# Designing a minibinder against a CrpP-related protein

Let's begin with a phenylalanine. It sits on a helix of our target, the CrpP-related protein from Pseudorhizobium, and two helices of a 94-residue minibinder meet over its ring. Nothing here comes from a binding experiment: every structure and every effect is a computed prediction.

Here is the target: MVARTLESTNKTDRPVAYTLLEMLLTYQDEGMIARSRGFGFDTNPFLVKERLPQTTGEPVGDWRQKAEAWLFGWLLENAWTTEFD

And here is the starting binder: SKKLIKKLAKLFKKIFAELQPSKPTIIASLLLLRRMFEKMGEENPDEEIIEFLEDMIEDAEENSEEYSEEYIKDLKEILKEMKEELEEEEEEED

Co-folded model of the target and the binder:
């Protein structure tokens, strides 16, 4: 009973909002890590040709929020590093 | 600790003003800020987030030319939702 998997008959069904937020938090973390390793914000992985909405068919809004989340993380780490040494 | 919380809030405010991100990214960023407040020992992180949002909305409205209408609307919607969630939690404790 306690060891029961959270797996439903097919997939774990979390509310869409929570799944999206967890994904965006992950991308923010990746942006922070990239900055800590000395990469510029121009290395945003969502800006590569293979991930552009014109390539993937993804709605522009969905793509934008992912690119924004990564950049937010990068900017936060950059500001933190600059302000607090 | 209070100085560090205020400084962190200023950094987030600067980044929000620069990016004016979409609503889901705003929410994710606020969850990150809340987590940082908790790590810094803030007893009332939700109240600090509400105050942060109120300050950002006030600044954005005073400088509305600099901000998109959608961004300001999204901030207000998030603030309303957070206040409603906090009121619901208080009612459950009663």
């Amino acid at each position: 009973m306690v060891a029961r998997t959270l797996e439903s008959t097919n997939k774990t069904d979390r509310p869409v909002a929570y799944t999206l937020l967890e994904m965006l938090l992950t991308y923010q973390d990746e942006g922070m890590i990239a900055r800590s390793r000395g990469f510029g914000f121009d290395t945003n992985p969502f800006l590569v040709k293979e991930r552009l909405p014109q390539t993937t068919g993804e709605p522009v809004g969905d793509w934008r929020q992912k690119a924004e989340a990564w950049l937010f993380g990068w900017l936060l780490e950059n500001a933190w590093t600059t302000e607090f040494d | 600790s209070k100085k560090l919380i205020k400084k962190l809030a200023k950094l987030f405010k600067k980044i929000f003003a620069e990016l004016q991100p979409s609503k889901p990214t705003i929410i994710a960023s606020l969850l990150l800020l809340r987590r940082m407040f908790e790590k810094m020992g803030e007893e009332n992180p939700d109240e600090e987030i509400i105050e942060f949002l109120e300050d950002m909305i006030e600044d954005a409205e005073e400088n509305s030319e600099e901000y998109s209408e959608e961004y300001i609307k999204d901030l207000k919607e998030i603030l309303k939702e957070m206040k409603e969630e906090l009121e619901e939690e208080e009612e459950e404790e009663d």

That phenylalanine is target F72. The binder's first helix lies along it and the target's L75, L76, A79 and W80. A loop then passes target E68, and the second helix runs by target L21, L24 and Q28. Each mutant is built on the best design so far and compared with it.

## The second helix and the loop before it

We start with T25S/E62D, which is predicted to impair binding when introduced into this binder. In the second helix, binder T25 rests against target E68 and hydrogen bonds to it and to the backbone of target Q65. Serine, lacking threonine's methyl group, keeps only the bond to E68. Binder position 62, in the third helix, has no lasting contact either way, so T25S is the likelier cause, though the pair cannot prove it.

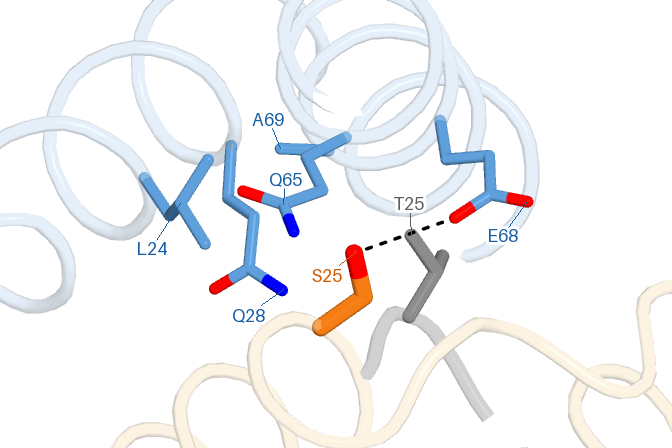
T25S beside target Q65, E68 and A69, with the old side chain gray, the new one orange and target residues blue. Here and below, any dashes link polar atoms that lie close in one sampled model; the discussion ignores those that don't recur across predictions.

In terms of predicted binding, L32Y is a large step backward. Binder L32, farther along the second helix, only grazes target L25, Q28, M32 and L76, whereas tyrosine presses against L25, M32 and L76. So more contact need not mean a better design. Perhaps the ring is too bulky here, or its hydroxyl is poorly accommodated.

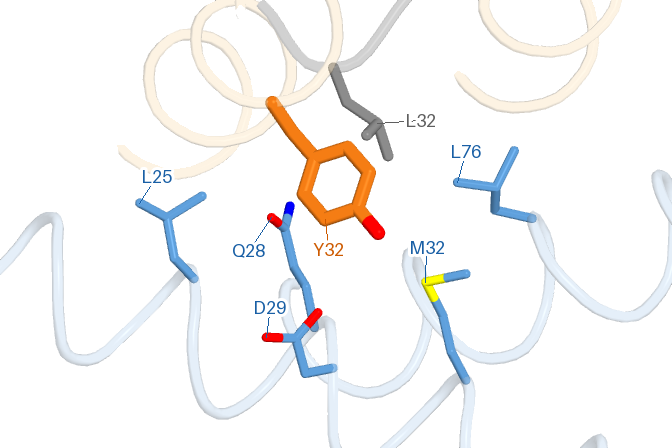
L32Y among target L25, Q28, M32 and L76.

Adding L8I/S22N to the binder should make binding much weaker. In the first helix, either residue at position 8 touches target W80. In the loop, binder S22 hydrogen bonds to target E68 through both backbone and side chain, while asparagine bonds to target Q65 instead. Binder T25 also loses its hydrogen bonds, and P24 its contact with target Q65. That suggests a dislodged loop, although L8I may contribute.

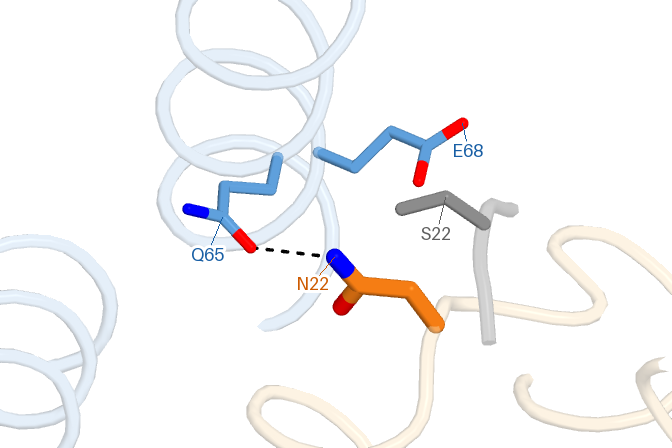
S22N with target Q65 and E68.

Under S29L, modelled binding is severely impaired. Binder S29, in the second helix, lies against target F72 and hydrogen bonds to target Q28. The leucine mutant cannot be placed reliably on the target, so we have no new contacts to read. Plausibly, a spot that suits serine has no room for leucine.

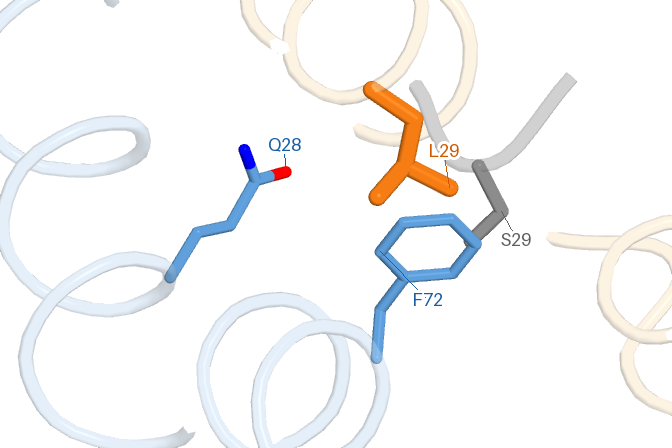
S29L with target Q28 and F72.

## Both helices around target F72

With I15V/A28S in place, predicted binding rises, and this becomes the best design so far. In the first helix, valine touches target F72, L75 and L76 just as isoleucine does. In the second, serine keeps alanine's contact with target L24 and adds a hydrogen bond to target Q28. A small hydroxyl partnering that amide is an attractive explanation, but neither substitution is tested alone. We carry both forward.

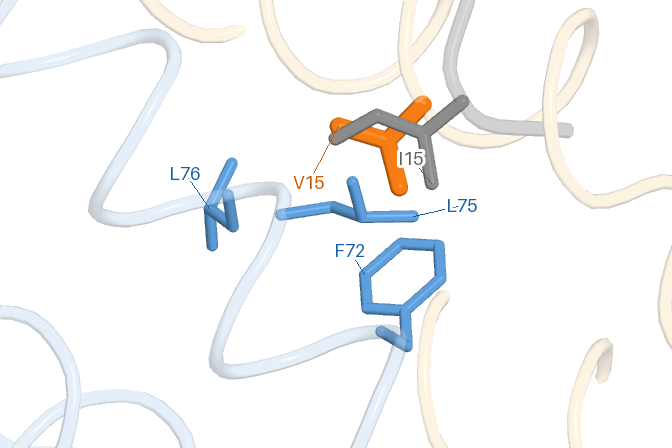
I15V against target F72, L75 and L76.

Computed affinity after F12Y/S22A is sharply reduced. At position 12 in the first helix, tyrosine meets target F72 and L76 as phenylalanine does, but brings a hydroxyl to a nonpolar patch. In the loop, alanine keeps the backbone hydrogen bond to target E68 and gives up the side-chain one. Either change could be costly.

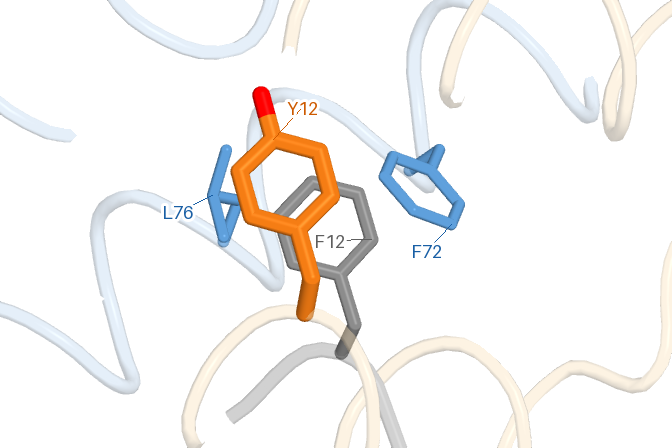
F12Y against target F72 and L76.

When introduced into this binder, F12Y/L32M is predicted to impair binding. Tyrosine again keeps the same partners, and methionine turns leucine's glancing touch into firmer contact with target L25 and Q28. Meanwhile, binder L4 slips off target W80, and binder S28 off target L24. The setback is smaller than with F12Y/S22A, which hints that the loop serine matters, but we never see F12Y by itself.

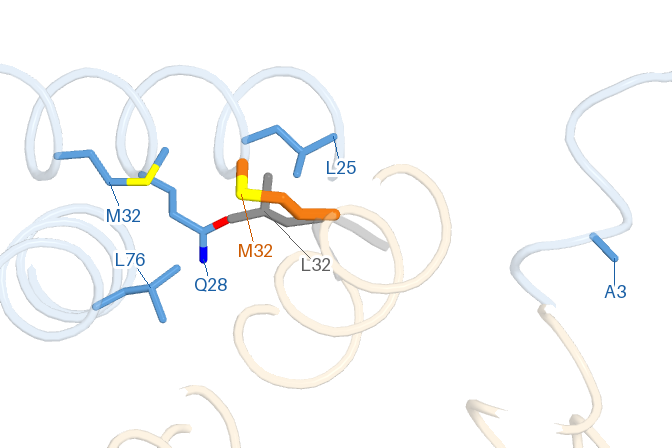
L32M among target L25, Q28, M32 and L76.

In terms of modelled binding, V15L is a long step back from the best design so far. Leucine touches the same target residues as valine, F72, L75 and L76, and binder L19 and L31 even gain contacts. The contacts don't explain this loss. Leucine's longer, differently branched shape may simply fit less well.

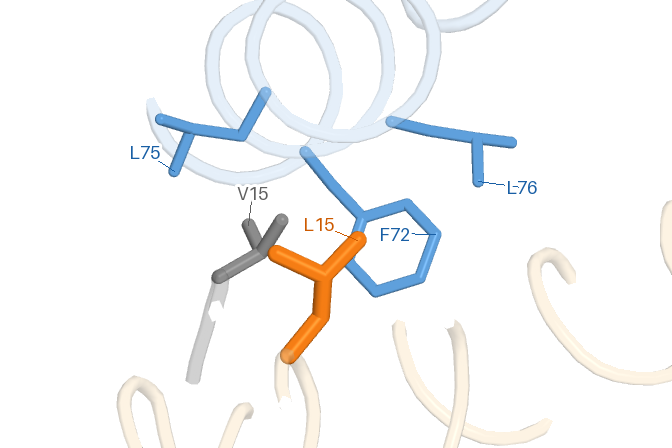
V15L against target F72, L75 and L76.

Adding L11W should make binding weaker. Binder L11, in the first helix, lies against target A79, W80 and E83. Tryptophan keeps those neighbors and adds a hydrogen bond to E83, but binder L4 loses target W80, and binder K7 loses target F84. We might infer that the large ring pries the start of the helix away.

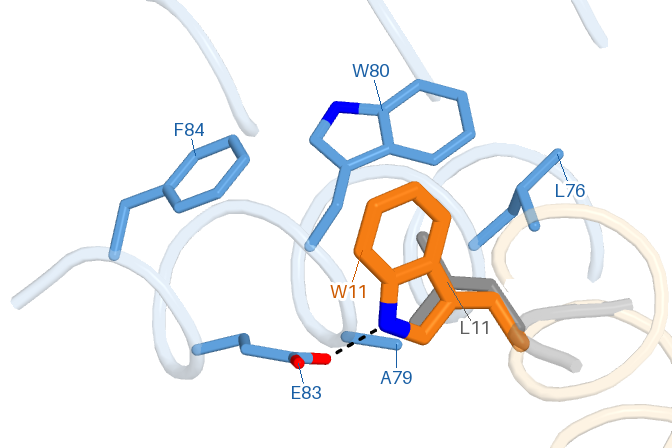
L11W beside target A79, W80, E83 and F84.

Predicted binding under V15A is impaired. Where valine spans target F72, L75 and L76, alanine reaches only F72. Set beside the leucine result, this suggests that binder position 15 needs enough side chain to cover the patch, in a compact shape.

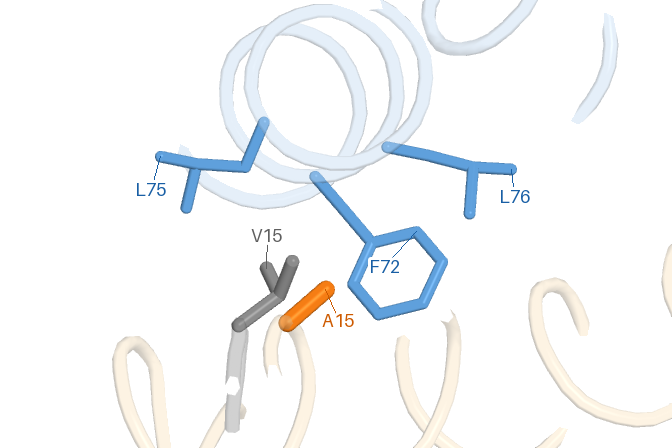
V15A with target F72, L75 and L76.

With S29I in place, computed binding falls steeply. Isoleucine still touches target F72 but cannot make serine's hydrogen bond to target Q28. The first helix feels it too: binder L4 and L8 lose target W80, and binder L11 loses target E83. Extra bulk here may shift how the whole binder sits.

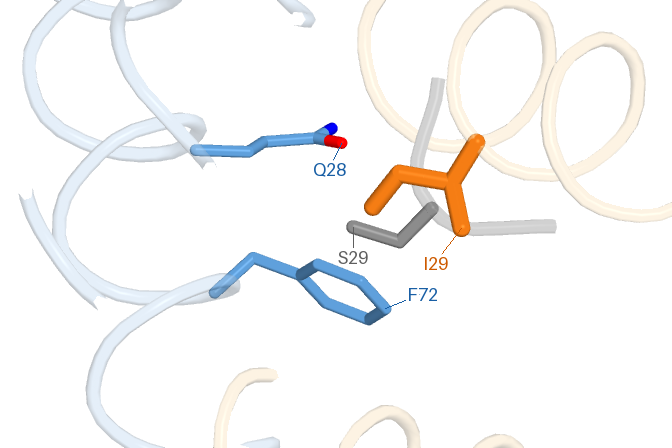
S29I with target Q28 and F72.

After K7E/S29N, expected affinity is greatly reduced. Binder position 7, in the first helix, still touches target F84, but now puts a negative charge near target E83. Asparagine retains serine's contacts with target Q28 and F72, yet neighboring binder S28 loses its hold on target L24 and Q28. Repulsion and crowding are both plausible, and we cannot separate them. Notice, though, that each of these mutants with a larger residue at 29 fares far worse.

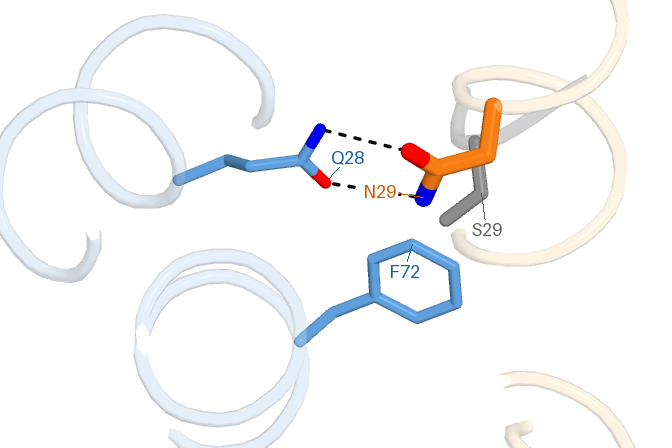
S29N with target Q28 and F72.

When introduced into this binder, L11V is predicted to improve binding. Leucine contacts target A79, W80 and E83, while valine contacts L76, A79 and W80. Elsewhere, binder L19 gains target L75, and binder P21 and T25 gain target F72. The smaller side chain seems to let the binder settle closer, which also fits the tryptophan result. L11V joins I15V/A28S in the best design so far.

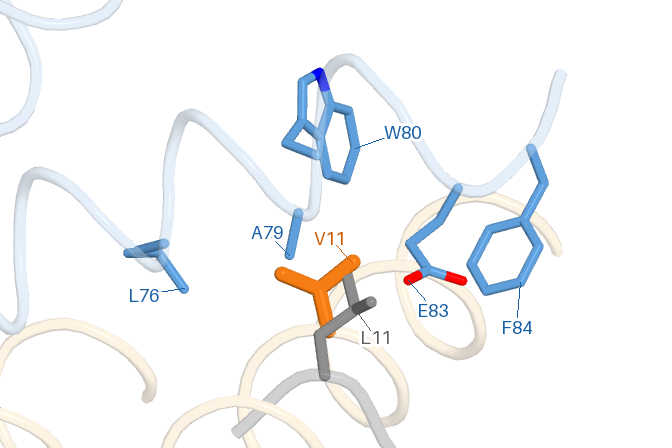
L11V beside target L76, A79, W80 and E83.

## The fourth helix and the target's N-terminus

In terms of predicted binding, E81F is neither a clear gain nor a clear loss. Binder E81 has no persistent partner on the target, and phenylalanine reaches target T9. A ring against a small polar residue at the rim probably offers little, and the glutamate stays.

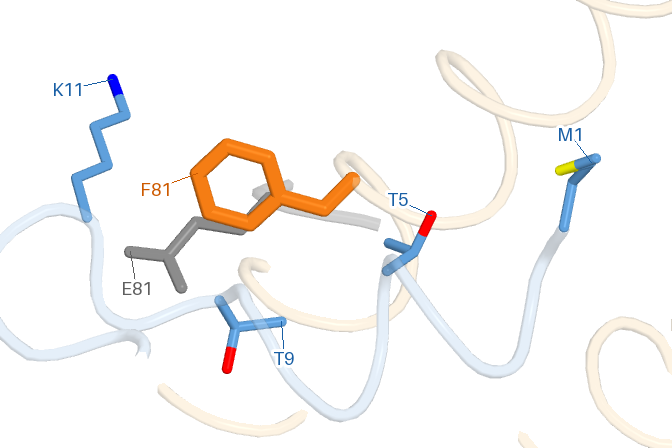
E81F near target T5, T9 and K11.

Adding E89W should leave binding about the same. Tryptophan leans on target M1 where glutamate has no stable contact, while binder L32 loses target L25. These changes may cancel, or a contact at the chain's end may be worth little. This substitution is also left behind.

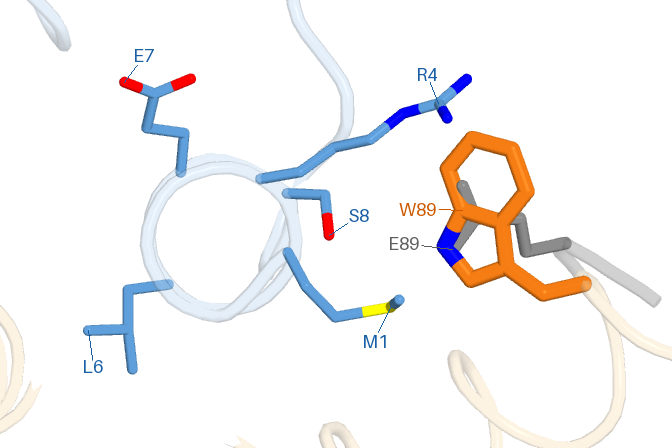
E89W near target M1, R4 and L6.

## The start of the second helix

Modelled binding under P24N/T25V is improved. Binder P24 only rests against target Q65, whereas asparagine hydrogen bonds to it and reaches target L20. At binder position 25, valine gives up threonine's hydrogen bond to target E68 and its contact with F72, and nestles against target Q65, E68 and A69. Valine keeps the branched shape that serine lacks, so shape may count for more here than the hydroxyl. We cannot divide the credit, and both substitutions are kept.

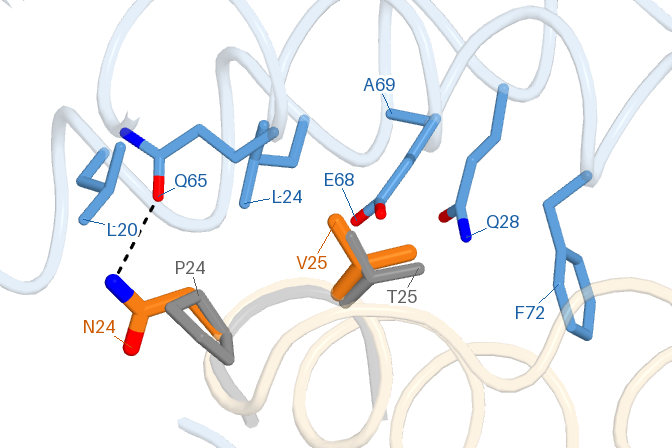
P24N/T25V among target L20, Q65, E68 and A69.

## The whole interface

The best design overall carries L11V/I15V/P24N/T25V/A28S, and it is predicted to bind far better than the starting binder.

Here is its sequence: SKKLIKKLAKVFKKVFAELQPSKNVIISSLLLLRRMFEKMGEENPDEEIIEFLEDMIEDAEENSEEYSEEYIKDLKEILKEMKEELEEEEEEED

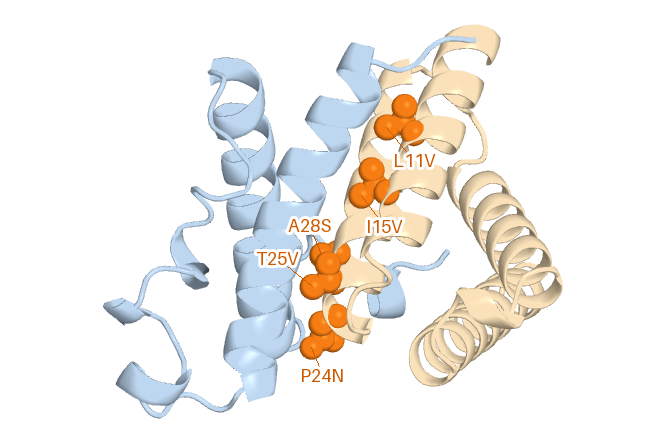
The final complex, with the target pale blue, the binder pale orange and the side chains changed by L11V/I15V/P24N/T25V/A28S as orange spheres.

So what does this target want? Along its F72, L75, L76 and W80, the predictions favor a nonpolar face of carefully limited bulk. That means valine at binder positions 11 and 15, with L8 and F12 retained. Opposite target Q28, they favor small hydrogen-bonding side chains: serine at binder 29 and, on the evidence of a paired substitution, at 28. Around target Q65 and E68, where the evidence also comes from pairs, they favor binder S22 in the loop, followed by asparagine at 24 and a compact, branched valine at 25.

The predictions argue against enlarging binder position 29, against tryptophan at 11, leucine or alanine at 15 and tyrosine at 32. Less certainly, they disfavor tyrosine at 12 and a negative charge at 7, beside target E83. Aromatic rings at binder 81 and 89 bring no clear benefit. On this surface, the predictions favor side chains that fit closely over those that merely reach farther.